# Design review: a helical minibinder against a DUF4399 domain-containing protein

The starting design was a 68-residue minibinder with three helices, the first two lying against a surface made mostly of loops on its target, a DUF4399 domain-containing protein. All structures and binding changes described here were computed by a model, not observed in experiments.

Target sequence: MQRILPTLAGLLLASAATVTMAETAAPEGASVYFITPTDGATVSSPVTVQFGLDGMGVAPAGVERAATGHHHLLIDTDQLPAAGQPIPADEHHRHFGGGQTQTSLDLPPGKHTLQLVVGDHNHVPLSPSVASERITITVE

Starting binder sequence: QLSRAELIARFDELDDRYQRAIEQGRASEAMEAFFNAYFYGPGYAALQEGDDAEAEALVEIFDDALDQ

In silico complex, binder last:
């Protein structure tokens, strides 16, 4: 049961150095969009969400390849992630770093907003950002 | 000692486990702060810079964090 490695707090302090992540240029004409649901849809939970990408390819995080990225899903937030830094992962920001192009969301009844943003191999937004329209759905 | 491809796959697996924890309401504030400060920035930087020893050490640390 005893671990040799230090506690998370001790090692995190050693690893917490500021990381400057180079930005990845967005290919001209790249766009990201929802295949489903459509803006204004009424849906039941769990909600099937399918992601589209045009003008670039999907690659997993950690794999550096020109003109590729992966989807991030923003839930119930109107702020795009900050440029030049990894996109957060929390209840409002979901990562699809394996290159997944759909997910099933458990959402409570009511209105919710969804938006897609493309992240590069380090989870950093492209420059300029490749983001979808923000859609509103009603969950019953 | 893990190959680079294996390290990328392990990072993908850890990210997926954390995303499921968020979805299921099992991600504490401490776990969230830990992943956002160290996994997505320094962790992926270690992969990109080819520091496989550091990346492998981080895999062990985050694997343990997800088992807590």
């Amino acid at each position: 049961m005893q671990r040799i490695l230090p506690t998370l707090a001790g090692l995190l302090l050693a690893s917490a150095a500021t990381v400057t992540m180079a930005e990845t240029a967005a290919p001209e004409g790249a766009s990201v969009y929802f295949i489903t649901p459509t803006d204004g849809a009424t849906v039941s939970s769990p909600v099937t969400v399918q992601f589209g990408l045009d003008g670039m390819g999907v690659a997993p995080a950690g794999v550096e390849r020109a003109a590729t990225g992966h989807h991030h899903l923003l839930i119930d937030t109107d702020q795009l992630p900050a440029a030049g830094q990894p996109i957060p992962a929390d209840e409002h920001h979901r990562h699809f770093g394996g290159g997944q192009t759909q997910t099933s969301l458990d959402l409570p009844p009511g209105k919710h907003t969804l938006q897609l943003v493309v992240g590069d191999h380090n989870h950093v937004p492209l420059s300029p950002s490749v983001a979808s329209e923000r859609i509103t759905i009603t969950v019953e | 000692q893990l190959s680079r491809a294996e390290l990328i796959a392990r990072f993908d697996e850890l990210d997926d486990r954390y995303q499921r924890a968020i979805e299921q309401g099992r991600a504490s504030e401490a776990m969230e702060a830990f992943f956002n400060a160290y996994f997505y920035g320094p962790g992926y930087a270690a992969l990109q810079e080819g520091d496989d020893a550091e990346a492998e050490a981080l895999v062990e640390i985050f694997d343990d964090a997800l088992d807590q």

On binder helix 1, Y18 hydrogen-bonded to the backbone of target A89, and I22 rested against target A89 and D90. Binder Q19 hydrogen-bonded to target R94 and the backbone of target H95, both in a strand. Binder E23 formed a salt bridge with that arginine but also lay near the like charge of target D106.

On helix 2, N36 met target P88 and A89, while Y40 lay against target A89, H95 and H123. Binder E32 sat close to another acid, target D90. Farther along, binder Y44 and Q48 both touched target N122.

## Candidate 1

The swap D12→H, on helix 1, was predicted to strengthen binding. The aspartate had only brushed target P60, A61, G97 and G98, whereas the histidine hydrogen-bonded to the backbone of target G97. Glycine leaves a loop's backbone accessible, and histidine can donate a hydrogen bond where a charged aspartate cannot, which may explain the gain. Elsewhere, binder E32 no longer had its charge close to that of target D90. This candidate became the working design.

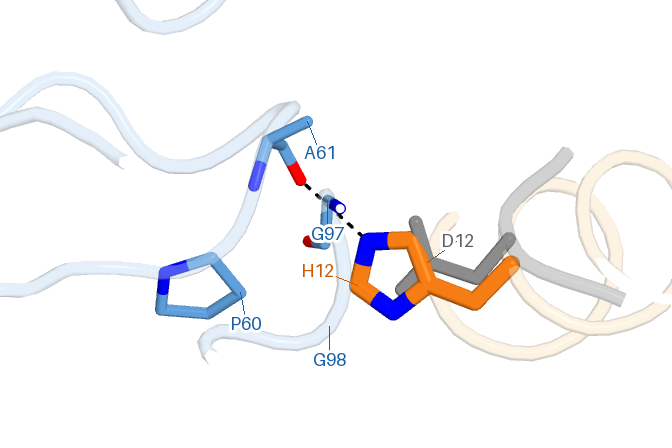
D12→H beside target P60, A61, G97 and G98, with the old side chain in gray, the new one in orange and target residues in blue. Here and below, any dashes link polar atoms that lie close in one sampled model; the discussion ignores those that don't recur across predictions.

## Candidate 2

Together, I22→R, E23→D, E32→H and Y40→T were strongly disfavored by the calculation. No reliable binding pose emerged, so the new contacts were unknown. The original residues had engaged target A89, D90, R94 and H95. Losing the nonpolar surfaces of isoleucine and tyrosine while shortening a salt-bridging acid may have undermined that patch, though no single swap could be blamed.

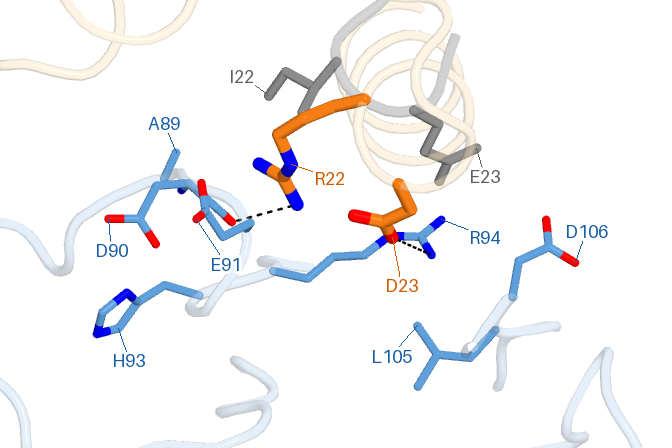
I22→R and E23→D near target A89, D90, E91 and R94.

## Candidate 3

With H12→D, E29→P, Q48→N and E49→Q, the design was predicted to bind worse. The restored aspartate hydrogen-bonded to the backbone of target G98 instead of G97. On helix 2, N48 gained hydrogen bonds to target H121 and N122, where glutamine had only grazed the latter, but binder Y44 lost its packing against target N122. Binder positions 29 and 49 stayed out of steady contact. Removing the histidine or placing proline in a helix may have outweighed the new bonds.

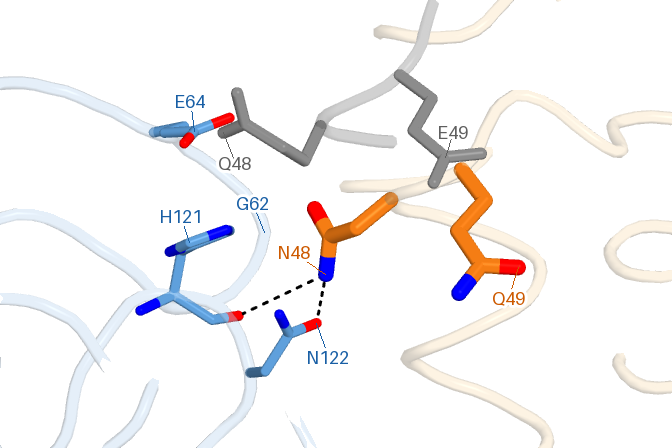
Q48→N and E49→Q with target G62, E64, H121 and N122.

## Candidate 4

On its own, Q19→H was predicted to destabilize the complex severely. The model could no longer place the binder with confidence. Glutamine had linked helix 1 to target R94 and H95, and a stiffer, bulkier ring probably could not present its donor and acceptor where the flexible amide had.

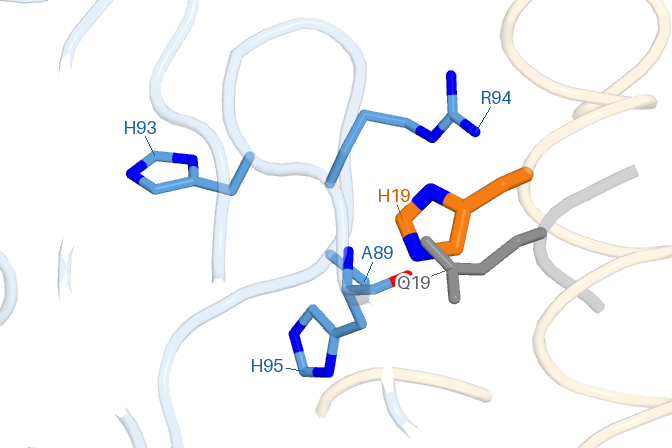
Q19→H beside target A89, H93, R94 and H95.

## Candidate 5

The combination of R4→D, Y18→F, E32→L and A37→I underperformed in silico. Binder F18 still rested on target A89 but, lacking a hydroxyl, lost the backbone hydrogen bond. Binder L32 kept the contact with target D90, binder I37 newly reached target A17, and binder position 4 remained uninvolved. The pose shifted, and binder Q48 gained a hydrogen bond to the backbone of target G62. The missing hydroxyl was a plausible cost, but it was not tested alone.

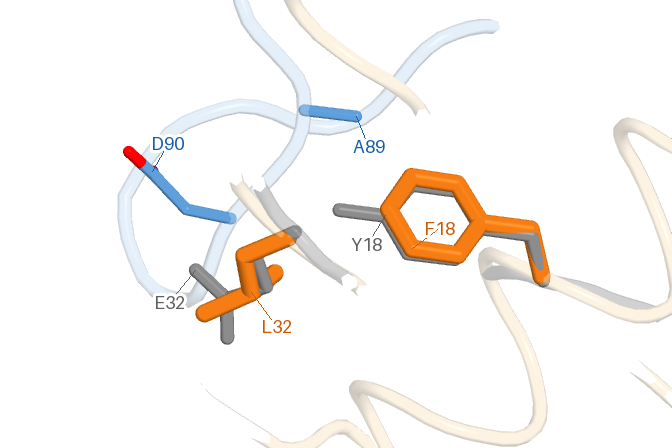
E32→L and Y18→F near target A89 and D90, with the old binder superimposed on the new pose.

## Candidate 6

Swapping E23→D, F34→L, Y38→F and G41→T was predicted to weaken binding greatly. Binder D23 retained the salt bridge to target R94. On helix 2, the ring at position 38 moved from target A16 to target L11, L12 and S15. Binder L34 picked up a glancing contact with target L8, as did binder T41 with target M21 and P86, while binder Y44 came away from target N122. These modest rearrangements did not explain so large a loss.

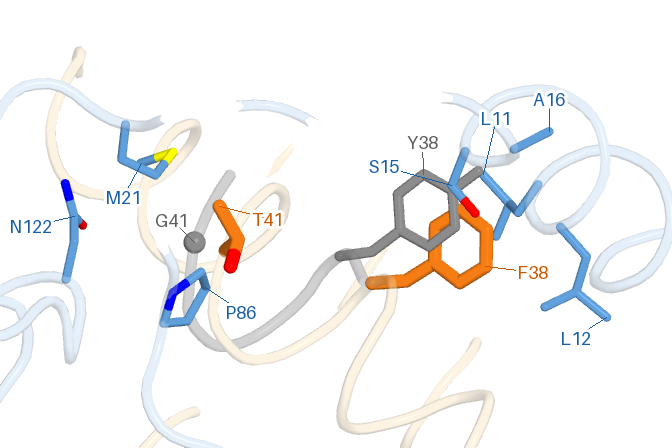
Y38→F and G41→T with target L11, L12, S15, A16, M21 and P86.

## Candidate 7

Tested alone, E23→D was disfavored by the calculation. Both acids formed a salt bridge from helix 1 to target R94, so charge pairing did not distinguish them. Glutamate's extra methylene may let it meet the arginine with better geometry.

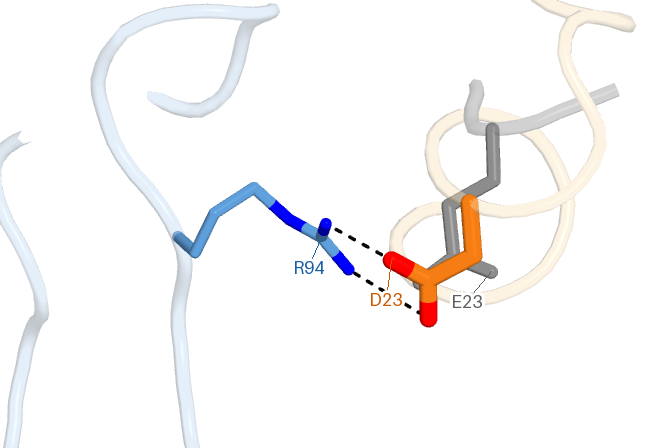
E23→D beside target R94.

## Candidate 8

A candidate carrying I8→M, D16→R, E23→L and Y38→F was predicted to bind far worse. Its placement on the target was too uncertain to read contacts from. Binder I8 and D16 had only skimmed target G62 and Q100, respectively, and binder Y38 had rested on target A16. Leucine could not replace the salt bridge from binder E23 to target R94, making that swap a reasonable but unproven suspect.

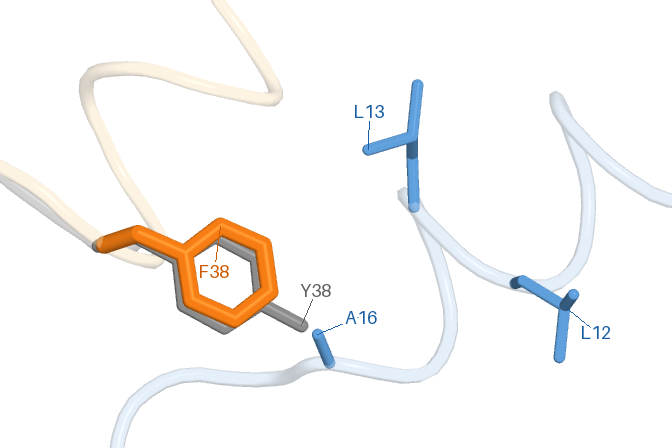
Y38→F near target L12, L13 and A16, with the variant superimposed on the earlier design's pose.

## Candidate 9

The single swap A37→K, on helix 2, underperformed badly in silico. Neither the alanine nor the lysine held a lasting contact with the target, so the contacts offered no explanation.

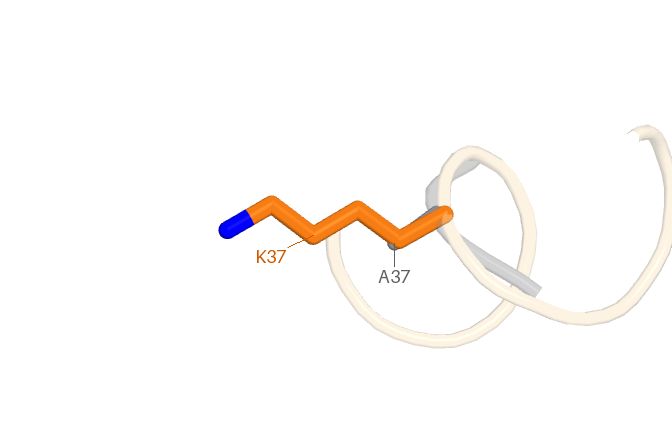
A37→K, with the old binder superimposed on the new pose and no target residue close enough to draw.

## Candidate 10

G41→P left predicted binding about the same. Where glycine had made no steady contact, proline lightly touched target V19, M21 and P86, and binder A45 settled against target M21. This small gain in packing may have been offset by proline's poor fit within a helix. The swap was not kept.

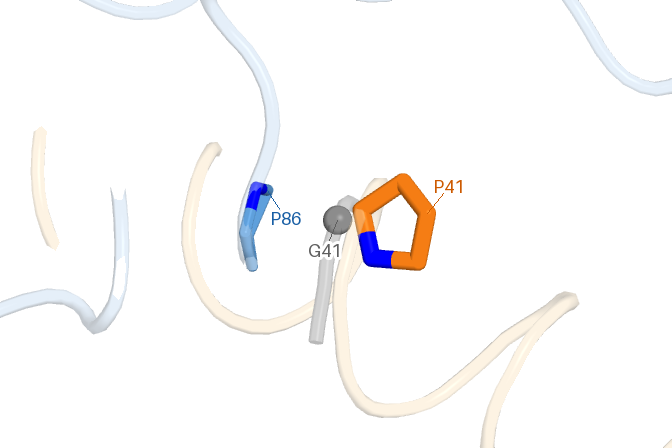
G41→P beside target P86, with the old binder superimposed on the new pose.

## Candidate 11

The swap Q19→N was predicted to weaken binding sharply. Asparagine kept the packing and backbone hydrogen bond at target H95 but lost the hydrogen bond to target R94. New packing between binder H12 and target G98 did not compensate. Together with the histidine result, this suggested that the position needed glutamine's reach and flexibility as well as its polarity.

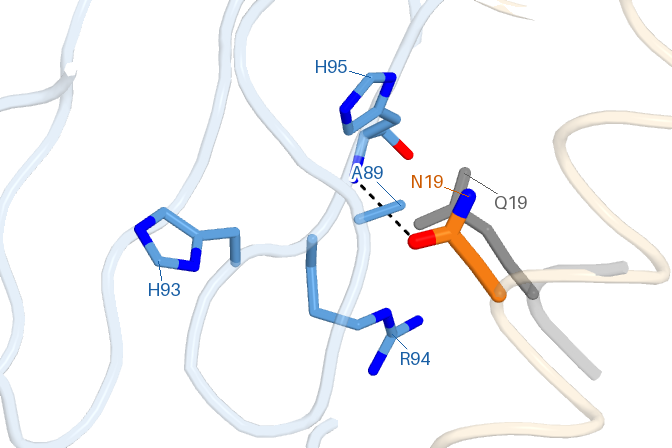
Q19→N beside target A89, H93, R94 and H95.

## Candidate 12

The set H12→Y, E23→D, G41→L and L47→I was predicted to destabilize the complex substantially. Binder Y12 leaned on target G98 without histidine's hydrogen bond to target G97. Binder D23 kept its salt bridge, binder I47 stayed clear of the target, and binder L41 gained packing against target M21, P86 and N122.

The pose shifted, adding contacts for binder Q19, Y40 and Q48 but parting binder I22 from target A89 and binder Y44 from target N122. The shorter acid had already been costly alone, and the lost histidine bond may have added to that cost.

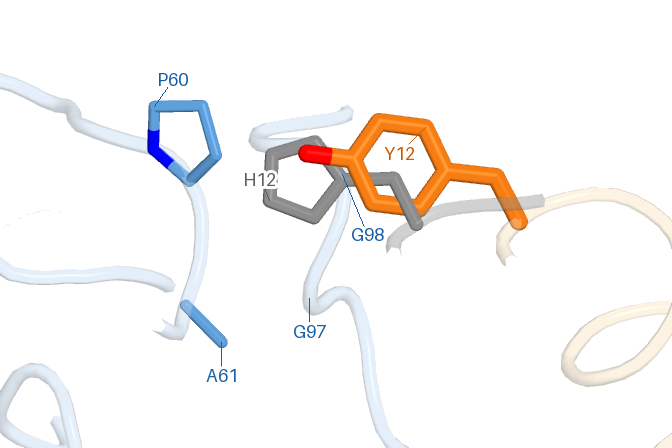
H12→Y beside target P60, A61, G97 and G98.

## Candidate 13

Q48→Y, on helix 2, was heavily disfavored by the calculation. The model found no dependable arrangement for the complex, even though glutamine had made only slight contact with target N122. A large aromatic ring may have been hard to accommodate among the nearby target loops.

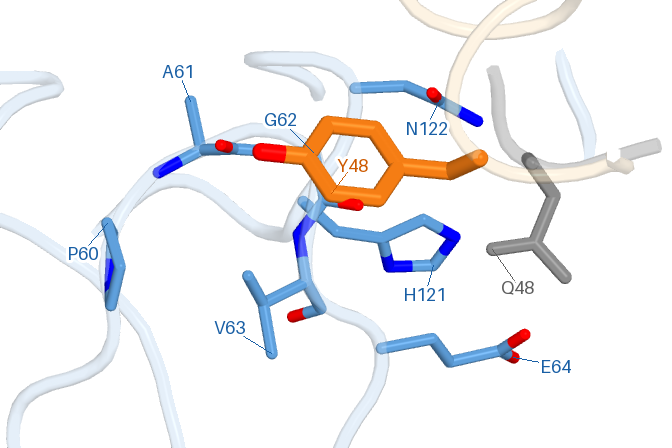
Q48→Y near target G62, V63, E64, H121 and N122, with the variant superimposed on the earlier design's pose.

## Candidate 14

After D15→E, Q19→N, I22→A and Y38→F, the design was predicted to bind much worse. Its binding mode was unresolved. Binder D15 had lightly touched target H95 and G97, and binder Y38 had contacted target A16. Asparagine at binder position 19 had been very damaging alone and could account for much of the loss. Trimming binder I22 probably also removed packing against target A89 and D90.

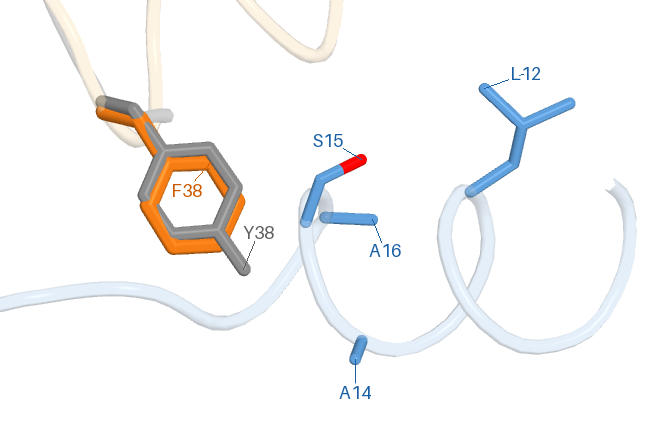
Y38→F with target L12, A14, S15 and A16.

## Candidate 15

The helix 2 swaps Y38→W, Y40→I, Y44→I and Q48→P underperformed by a wide margin in silico. No trustworthy pose remained. The rings of binder Y40 and Y44 had between them covered target A89, H95, N122 and H123, and isoleucine offers less reach and no flat face. Proline may also have disturbed the helix, and tryptophan added bulk near target A16, but these effects could not be separated.

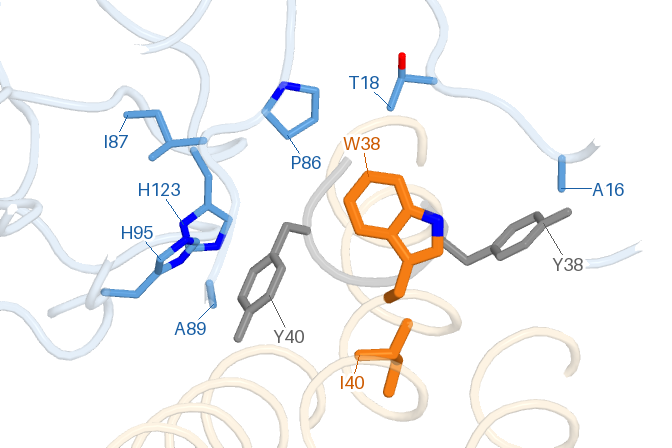
Y38→W and Y40→I near target A16, A89, H95 and H123, with the variant superimposed on the earlier design's pose.

## Candidate 16

Combining D15→E, Y38→F, Y40→L and A45→Y was predicted to weaken binding. The longer binder E15 gained a hydrogen bond to target H123, and binder Y45 turned a faint contact with target M21 into packing. Binder L40 still covered target A89 and H95, while binder F38 traded target A16 for target L12 and S15.

Elsewhere, binder Q48 gained a hydrogen bond to target N122, binder I22 moved from target A89 to target E91, and binder N36 lost its packing against target P88. A looser fit on that last loop may have outweighed the gains.

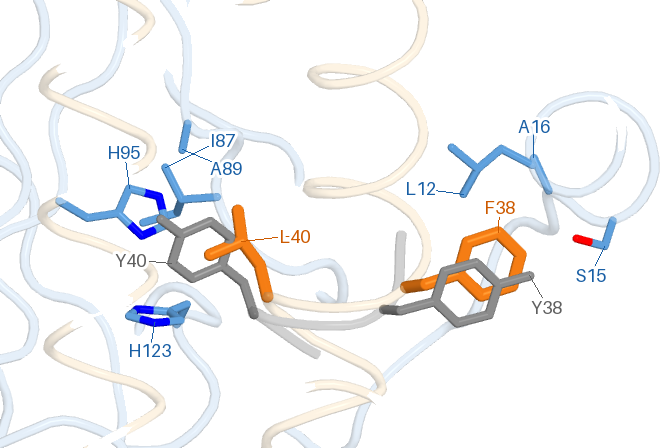
Y40→L and Y38→F with target L12, S15, A16, A89, H95 and H123.

## Candidate 17

With Q24→E, E32→K, A37→K and I61→F, the candidate outperformed the working design in silico. Binder E32 had rested against target D90, whereas the lysine formed a salt bridge with target E91. Binder K37 now brushed target A17, and binder positions 24 and 61 had no steady contact before or after. The pose shifted, adding packing of binder Q19 against target A89, binder I22 against target E91 and binder Q48 against target G62.

A positive charge facing an acidic loop was the most plausible source of the gain, though no variant isolated it. A37→K had been strongly disfavored alone, so its effect either depended on context or was outweighed here. All four swaps were kept.

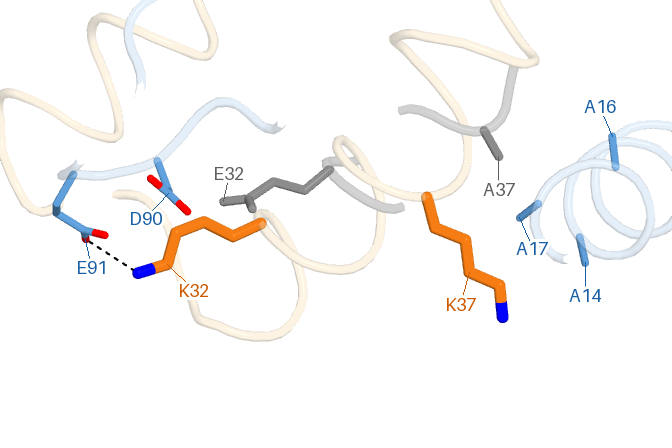
E32→K and A37→K with target A14, A16, A17, D90 and E91.

## The resulting design

Candidate 17 was the best overall and was predicted to bind far better than the starting design. It carried D12→H, Q24→E, E32→K, A37→K and I61→F.

Final binder sequence: QLSRAELIARFHELDDRYQRAIEEGRASEAMKAFFNKYFYGPGYAALQEGDDAEAEALVEFFDDALDQ

In its confidently modelled interface, binder H12 hydrogen-bonded to the backbones of target A61 and G97. Binder A45 and Q48 hydrogen-bonded to target N122, and binder Q68 to target R3. Binder Q19 kept its bond to target H95 but not to target R94, so the latter was apparently dispensable in this pose.

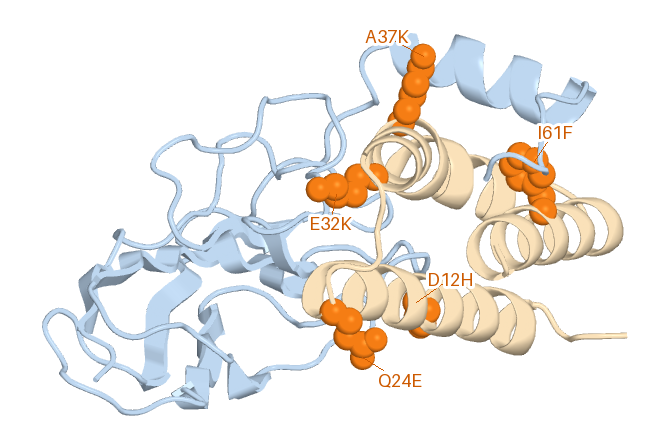
The whole final complex, with the target in pale blue, the binder in pale orange and the side chains that differ from the start as orange spheres.

## What this target wants from a binder

On helix 1, the predictions favored polar side chains of the right reach, each supported by single swaps: histidine at 12 for the backbone around target G97, glutamine at 19 for target H95, and glutamate at 23 for target R94.

The favored designs also covered the target loop around A89 with nonpolar I22 and aromatic Y40 from the binder, while binder Y18 and N36 hydrogen-bonded to its backbone. Binder Y44 supplied a ring against target H123, and the best design offered a lysine at binder position 32 to target E91. Support for these choices came only from contacts and combined swaps.

The calculations argued against shortening binder Q19 or E23, and against histidine at binder position 19 or tyrosine at 48. Every combination that replaced binder I22 or Y40 was also disfavored, and larger side chains at binder positions 41 and 45 added contacts without a predicted gain in the candidates that carried them.